The target is a lasso peptide biosynthesis PqqD family chaperone from Pseudonocardiaceae.

Target sequence: MTLRLAEHVSLTSTADGAVLLDERTSRFWQLNPTGYTVLRTLLDGGDHDQVVGLLQTSSDVDPSQISADIADVVDQLCAAQLVVRR

Starting minibinder: SIKELIEQMRKGQKEKGFLFIREGVKLSKREARLFLKLVRERRKKKKGKAPFTTEELIEILKEIMEIEKNQ

Structure prediction before any mutation:
Amino acid sequence: MTLRLAEHVSLTSTADGAVLLDERTSRFWQLNPTGYTVLRTLLDGGDHDQVVGLLQTSSDVDPSQISADIADVVDQLCAAQLVVRR
Amino acid sequence: SIKELIEQMRKGQKEKGFLFIREGVKLSKREARLFLKLVRERRKKKKGKAPFTTEELIEILKEIMEIEKNQ
């Protein structure tokens, strides 16, 4: 499974994470640095396990919690129509 | 509103947590368009590849408020 950014969505990376702008609805979403890492990795063709590994090396958070948080953020991004699953 | 978005971004800086997405604040189409324009303009002025800070984005949002105030 891969992710794509929706056509009408702009992603602006920041030192503190990222913001997404939906150009059709004019709504902004904010990601923290970890959220941006998740999104960028999946957009670049990575998979869930690769993202878990990346976050585990940079965090004290339990791997099972990391996995659940990734799934939750991806679900939220999809529900907001900011990304499309492939 | 822009003020709500600025407030949201500052709360994000203080938020303790591992992984977040915060639901978006709605702006007008004109405000969203200005944001993208100003981001592009400021990125051209950044001679390195450094990412924007949250404060730089807030400065852009404040600039938009000034533009709207003067119209």

All structures and binding effects here come from computer models, not measurements.

Trial 1. Is the pair of binder swaps Q8V and K26I affinity-enhancing, affinity-reducing or affinity-neutral?

Prediction: Affinity-reducing. In the binder's first helix, position 8 only grazes target Q30 as either glutamine or valine. Loop residue K26 lies against target R27, and isoleucine keeps that contact while adding target S26. The contacts do not explain the decline, and either swap could be responsible. The starting design remains the template, meaning the best design so far, on which each trial is built.

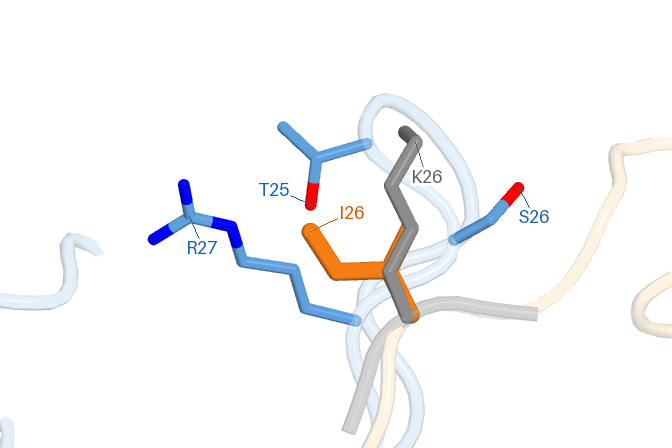
K26I beside target T25, S26 and R27, with the old side chain in gray, the new one in orange and target residues in blue. Each close-up shows one of several predicted models, with close polar atoms joined by dashes; the text goes by what most predictions agree on, which may be fewer bonds.

Trial 2. What is the expected affinity change for F20M?

Prediction: None to speak of. This binder loop residue rests against target N32 and hydrogen-bonds to it through the backbone. Methionine does the same, which suggests that the aromatic ring is dispensable. The swap is not kept.

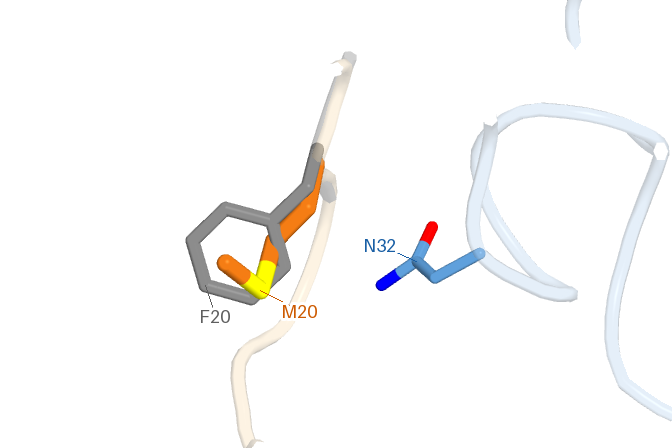
F20M next to target N32.

Trial 3. Does the variant with L5Y and V25I lose or gain affinity relative to the template?

Prediction: It loses affinity. L5, in the binder's first helix, contacts target F28, and tyrosine also reaches target Q30. Strand position 25 keeps its backbone hydrogen bond to target F28. Elsewhere, binder K26, A32 and L57 lose their respective contacts with target R27, S26 and V19. The added bulk may unsettle the surrounding fit, and both swaps are dropped.

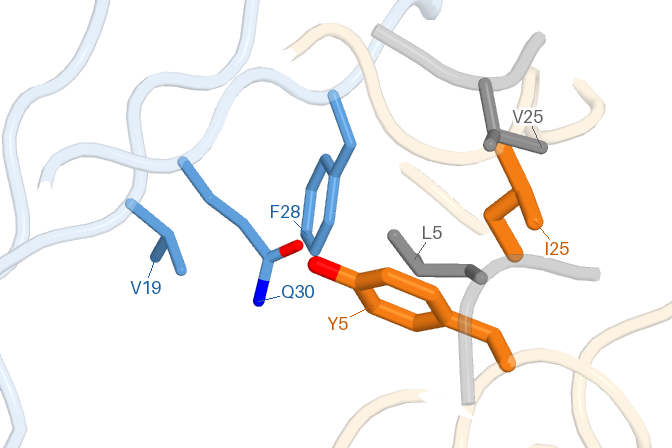
V25I and L5Y with target V19, F28 and Q30.

Trial 4. Which binds more strongly, the template or the variant with M9S and L27Y?

Prediction: The template, by a wide margin. In the template, M9 of the first helix brushes target V19 and Q30, while loop residue L27 sits against target F28 and shares a backbone hydrogen bond with target S26. The variant cannot be placed reliably on the target, so its contacts are unknown. Serine removes nonpolar surface and tyrosine needs more room than leaf-like packing around leucine may allow; either could matter, and neither is kept.

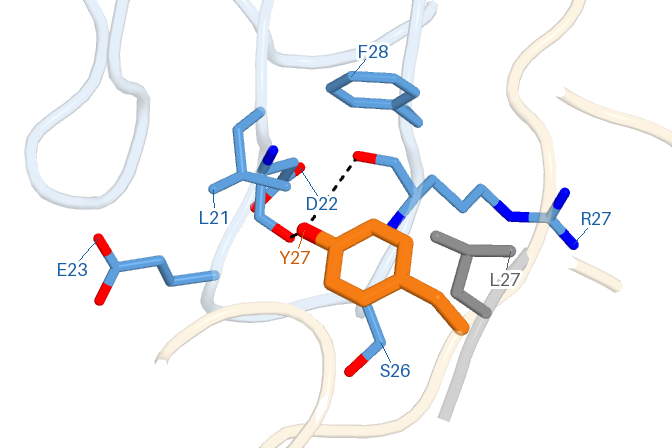
L27Y among target L21, E23, S26, R27 and F28.

Trial 5. Do R43Y and L57V together enhance affinity, reduce it or leave it alone?

Prediction: They leave it about the same. R43, in the binder's second helix, only skims target T12, and tyrosine finds no steady partner. L57, in the third helix, lies against target T14 and V19, whereas the shorter valine just grazes T14 and F28. Binder L27 also loses its packing with target F28. These losses appear tolerable in this combination, and the template stays as it is.

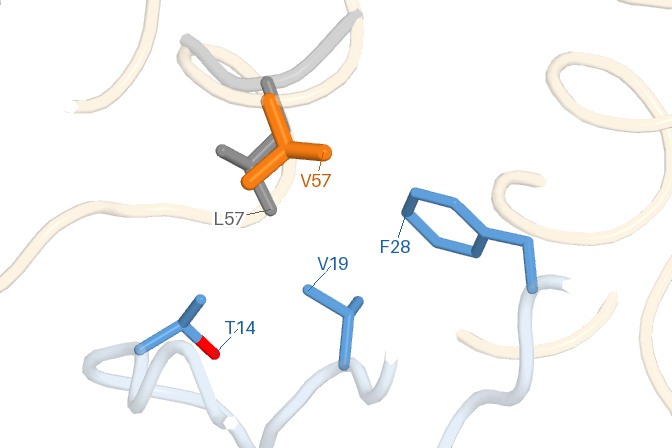
L57V near target T14, V19 and F28.

Trial 6. What change in affinity is expected from F20K with P51E?

Prediction: An increase. Both positions lie in binder loops. Lysine preserves the packing and backbone hydrogen bonds with target N32, and glutamate rests on target T14 as proline does, so these contacts offer no clear explanation. Charged side chains may suit partly exposed sites, or removing proline may let its loop settle, but neither swap can be credited alone. Both enter the template.

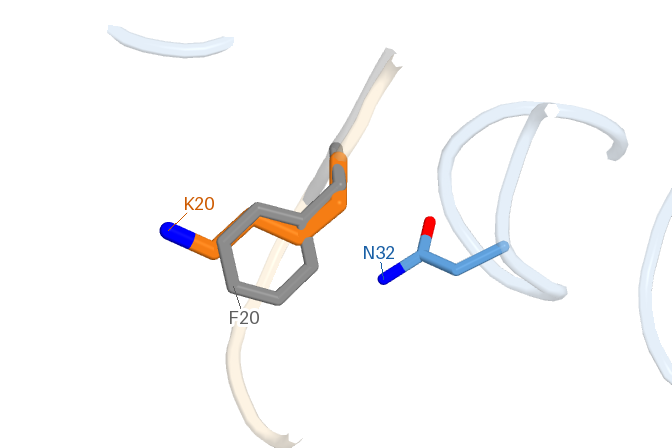
F20K beside target N32.

Trial 7. Is affinity gained or lost with E23P and V25P?

Prediction: Neither gain nor loss. In the binder's strand, position 23 still contacts target W29, and position 25 keeps its backbone hydrogen bond with target F28. Proline has no amide hydrogen to donate, so that bond presumably uses its carbonyl. Binder G24 gains a backbone hydrogen bond to target R27, while binder F18 and L19 lose touch with target V61 and V38, respectively. The prolines are not carried forward.

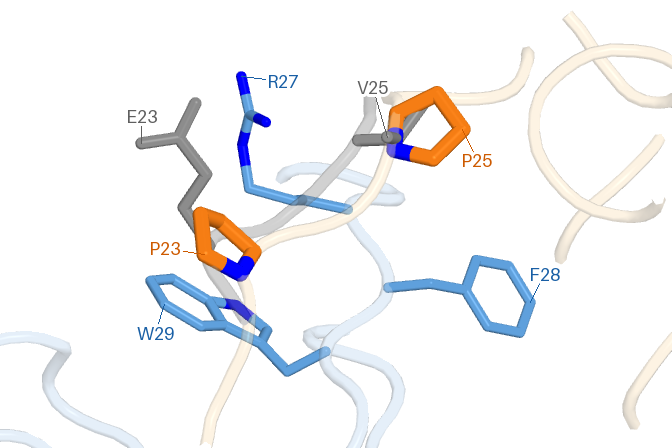
E23P and V25P along target R27, F28 and W29.

Trial 8. Ranking the I21K and F35Q variant against the template, which binds more strongly?

Prediction: The template is far stronger. Binder strand residue I21 nestles among target W29, L31, Q76 and L77, and F35 in the second helix meets target F28. Modelling gives no dependable bound arrangement for the variant. Burying a charge in a largely hydrophobic patch is a plausible cost, as is trading an aromatic ring for a polar amide, but the two effects cannot be separated. Both swaps are discarded.

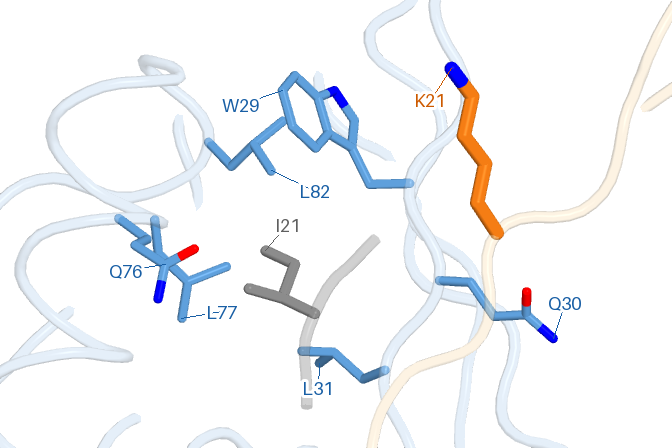
I21K, with the variant laid onto the earlier design's pose, amid target W29, L31, Q76, L77 and L82.

Trial 9. How should G17E be categorised: affinity-enhancing, affinity-reducing or affinity-neutral?

Prediction: Affinity-neutral. This binder loop position hydrogen-bonds to target N32 through its backbone both before and after the swap. The added side chain finds no contact of its own, which may be why little changes. The template keeps glycine.

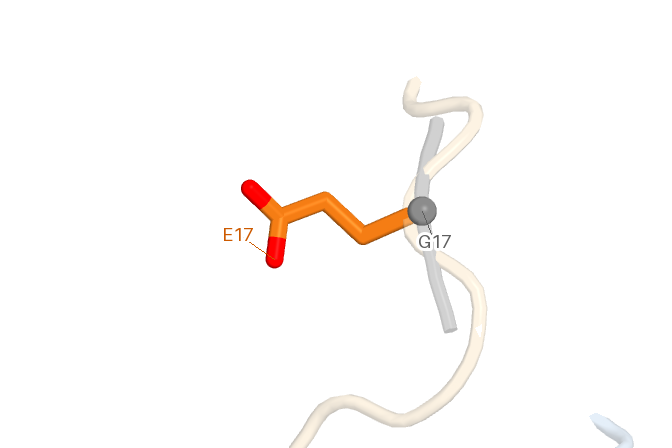
G17E, with no target residue near enough to be drawn.

Trial 10. What is the expected effect of F18M and L27W on affinity?

Prediction: A large decrease. Binder loop residue F18 spreads across target T34, L55, S59, V61, I66 and D69. Methionine gives up that packing and makes only a backbone hydrogen bond to target N32. Tryptophan at 27 retains the links to target S26 and F28 and adds target L21, while binder F35 and L36 pick up target V19 and S10. Losing the F18 ring's broad contact is a likely cause, though the bulky tryptophan may also contribute. The template is unchanged.

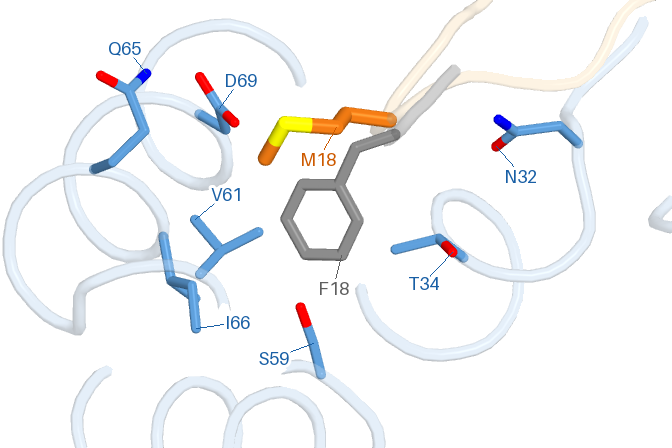
F18M with target N32, T34, S59, V61, I66 and D69.

Trial 11. Does K29W gain or lose affinity compared with the template?

Prediction: Neither. K29, in the binder's second helix, lightly brushes target R24 and S26, and tryptophan is just as loosely engaged with target E23 and S26. A large ring seems to add little at the rim of the interface, and lysine stays.

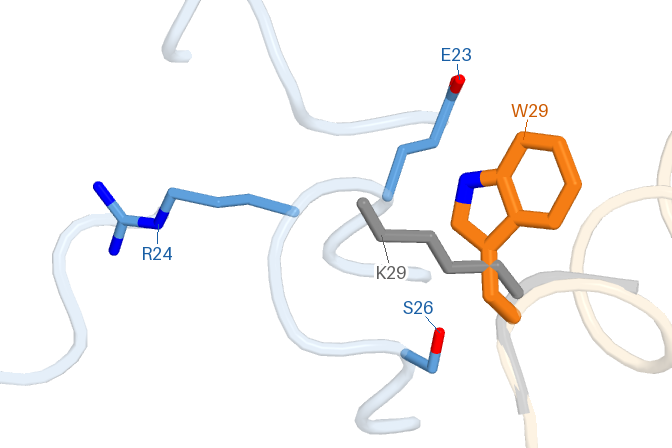
K29W near target E23, R24 and S26.

Trial 12. Which holds the target more tightly, K26Y or the template?

Prediction: The template does. Its loop lysine lies along target S26 and R27. Tyrosine keeps the R27 packing and adds a hydrogen bond there, but loses S26. Isoleucine reaches S26 in trial 1 and that pair also fares worse, so this contact may not be the explanation. The flexible lysine may simply suit the loop better, and it is retained.

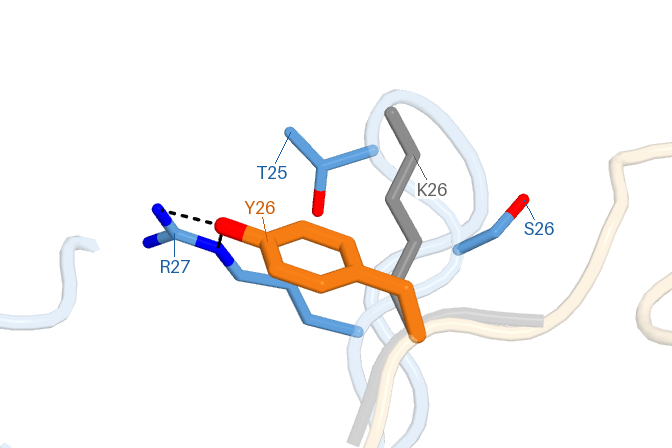
K26Y against target T25, S26 and R27.

Trial 13. Is M9F affinity-enhancing, affinity-reducing or affinity-neutral?

Prediction: Affinity-enhancing. Methionine in the binder's first helix scarcely reaches target V19 and Q30, whereas phenylalanine packs against both. Binder E23 also gains contact with target R27. The broad, rigid ring probably fills space that methionine leaves open. M9F joins F20K and P51E in the template.

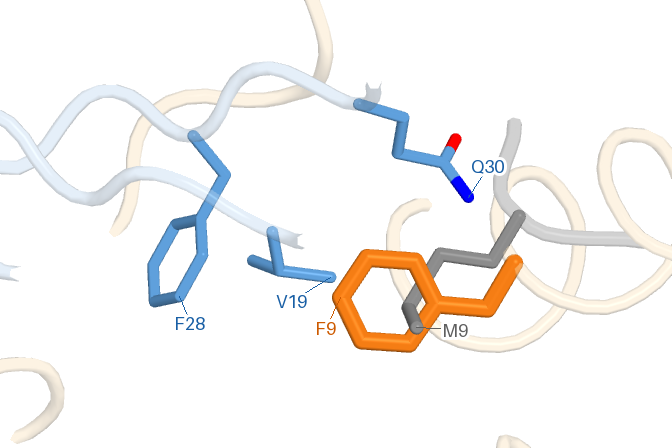
M9F facing target V19, F28 and Q30.

Trial 14. How is affinity expected to change with L5R and L27Y?

Prediction: It falls sharply. Binder L5 leans on target F28, but arginine makes no lasting contact. Tyrosine at 27 still meets target F28 but loses the backbone hydrogen bond with target S26. New hydrogen bonds link binder F9 to target Q30 and binder Q13 to target T14 and Q30. Meanwhile, binder F18 loses target D69, and binder L19 loses target L55 and its hydrogen bond to T34.

Disturbing the leucines around target F28 may shift the binder as a whole. An aromatic residue at 27 also accompanies the large predicted losses of trials 4 and 10, though always with another swap. Both leucines stay.

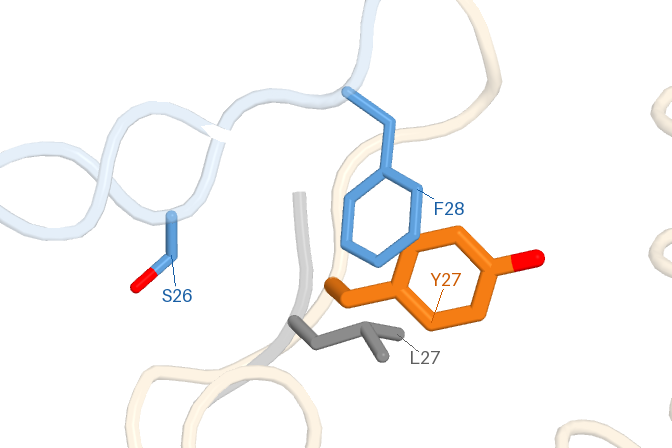
L27Y beside target S26 and F28.

Trial 15. Relative to the template, does I21L lose or gain affinity?

Prediction: It gains affinity. Leucine in the binder's strand keeps isoleucine's contacts with target W29, L31, Q76 and L77 and also reaches target L82, although binder L19 loses target V38. The two side chains are the same size but branch at different points, so the gain probably reflects a closer match in shape. I21L is carried forward.

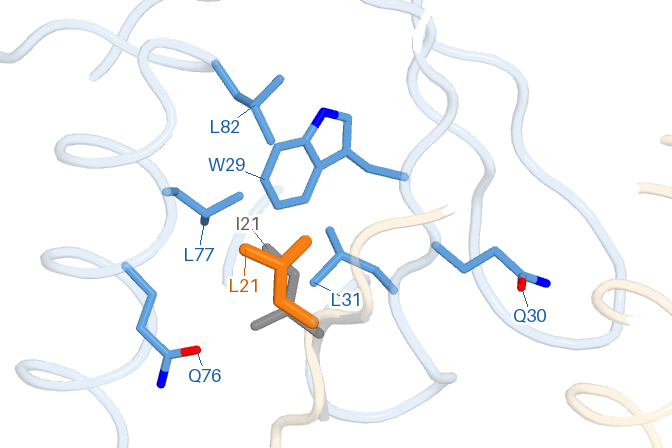
I21L among target W29, L31, Q76, L77 and L82.

Trial 16. Between L27Q and the template, which is the stronger binder?

Prediction: The template. Glutamine preserves this loop position's backbone hydrogen bond with target S26 and its contact with target F28. Binder L19 regains target V38, while binder G24 loses its backbone hydrogen bond to target R27. A polar amide is probably a poorer partner than leucine for the F28 ring, even though the two still touch. L27 remains.

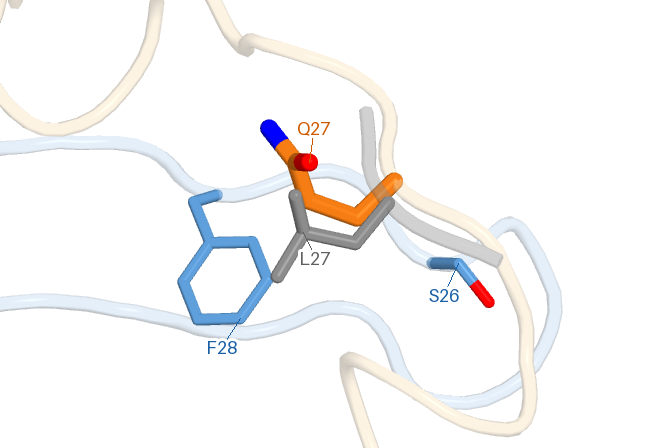
L27Q next to target S26 and F28.

Trial 17. Does K69A count as affinity-enhancing, affinity-reducing or affinity-neutral?

Prediction: Affinity-neutral. This position lies near the end of the binder's third helix, where neither lysine nor alanine has a persistent contact with the target. There appears to be nothing at the interface to disturb, and the swap is left out.

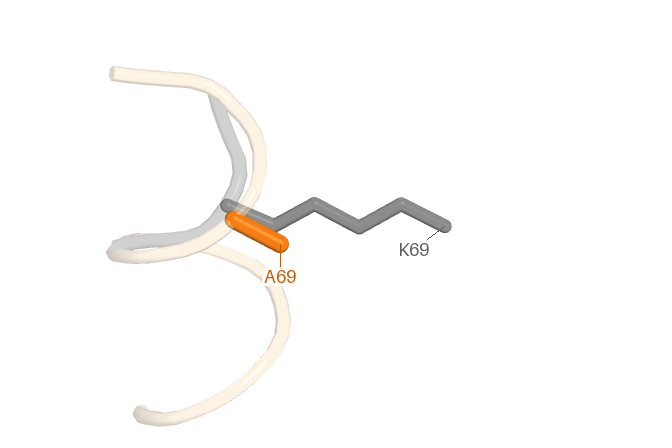
K69A, with no target residue close enough to show.

Trial 18. What affinity change is expected for E23R?

Prediction: A decrease. Binder E23, in the strand, lies against target R27 and W29 and forms a salt bridge with R27. Arginine loses the bridge and only skims target F28 and W29. Binder R22 gains packing with target Q30 as binder F9 loses it, binder L21 loses target L82, and binder G24 loses its backbone hydrogen bond with target F28.

Uncharged proline is tolerated here in trial 7, albeit in a pair on an earlier template. Repulsion between the two arginines may therefore matter more than the missing bridge. Glutamate stays.

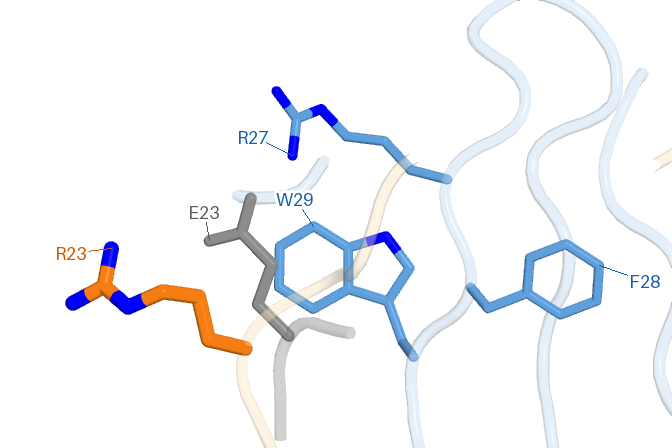
E23R alongside target R27, F28 and W29.

Trial 19. Do F35W and K46R bring a gain or a loss in affinity?

Prediction: Neither gain nor loss. Both sit in the binder's second helix. Tryptophan meets target F28 as phenylalanine does, and position 46 has no steady target contact with either side chain. Binder L57 loses its packing with target V19. The larger ring seems to be accommodated without benefit, and neither swap is adopted.

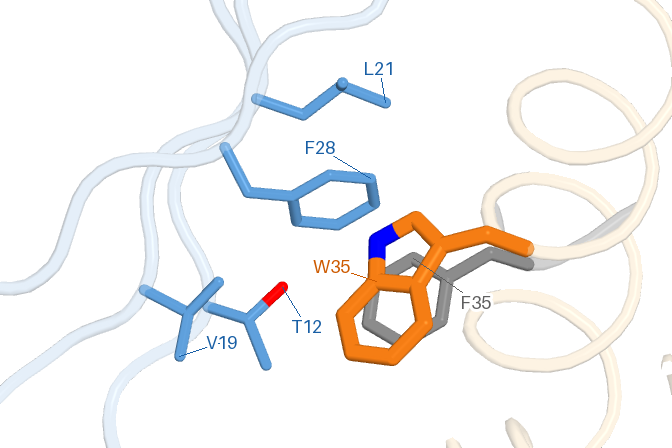
F35W with target T12, V19, L21 and F28.

The best design overall carries M9F, F20K, I21L and P51E. It has a confidently modelled interface and is predicted to bind far better than the starting minibinder.

Final sequence: SIKELIEQFRKGQKEKGFLKLREGVKLSKREARLFLKLVRERRKKKKGKAEFTTEELIEILKEIMEIEKNQ

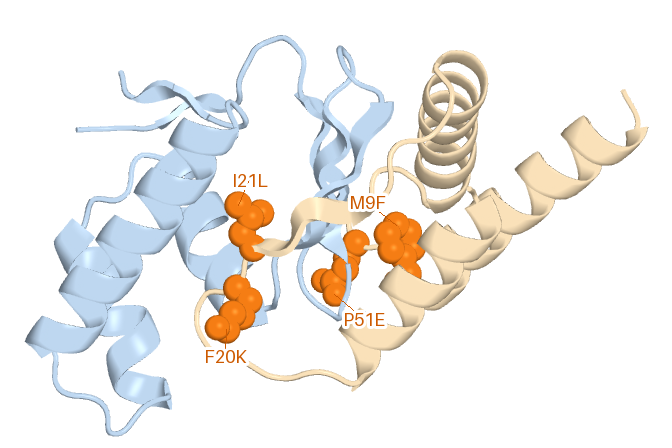
The final complex, with the target in pale blue, the binder in pale orange and the side chains that differ from the start as orange spheres.

The predictions favor a binder whose backbone, from positions 20 to 27, hydrogen-bonds along target N32, Q30, F28 and S26, with well-fitted hydrophobic side chains around it. Binder F18 and L19 cover the patch around target T34, L55 and D69. At binder position 21, leucine is preferred to isoleucine against target W29, L31, L77 and L82. Binder L5, L27 and F35 gather around target F28, with tryptophan tolerated at 35, and phenylalanine is preferred to methionine at 9, against target V19 and Q30.

Among the binder's charged residues, they favor lysine at 26 and glutamate at 23, both near target R27, and the combination of K20 and E51, by target N32 and T14 respectively.

They argue against arginine at 23, tyrosine at 26 and glutamine at 27. With less certainty, since the evidence comes from paired swaps, they also discourage large aromatics at 27, positive charge at 5 or 21, and removing the ring at 18 or 35. Swaps at peripheral positions such as 29 and 69 do little for predicted affinity, which responds more to shape and charge where the binder already meets the target.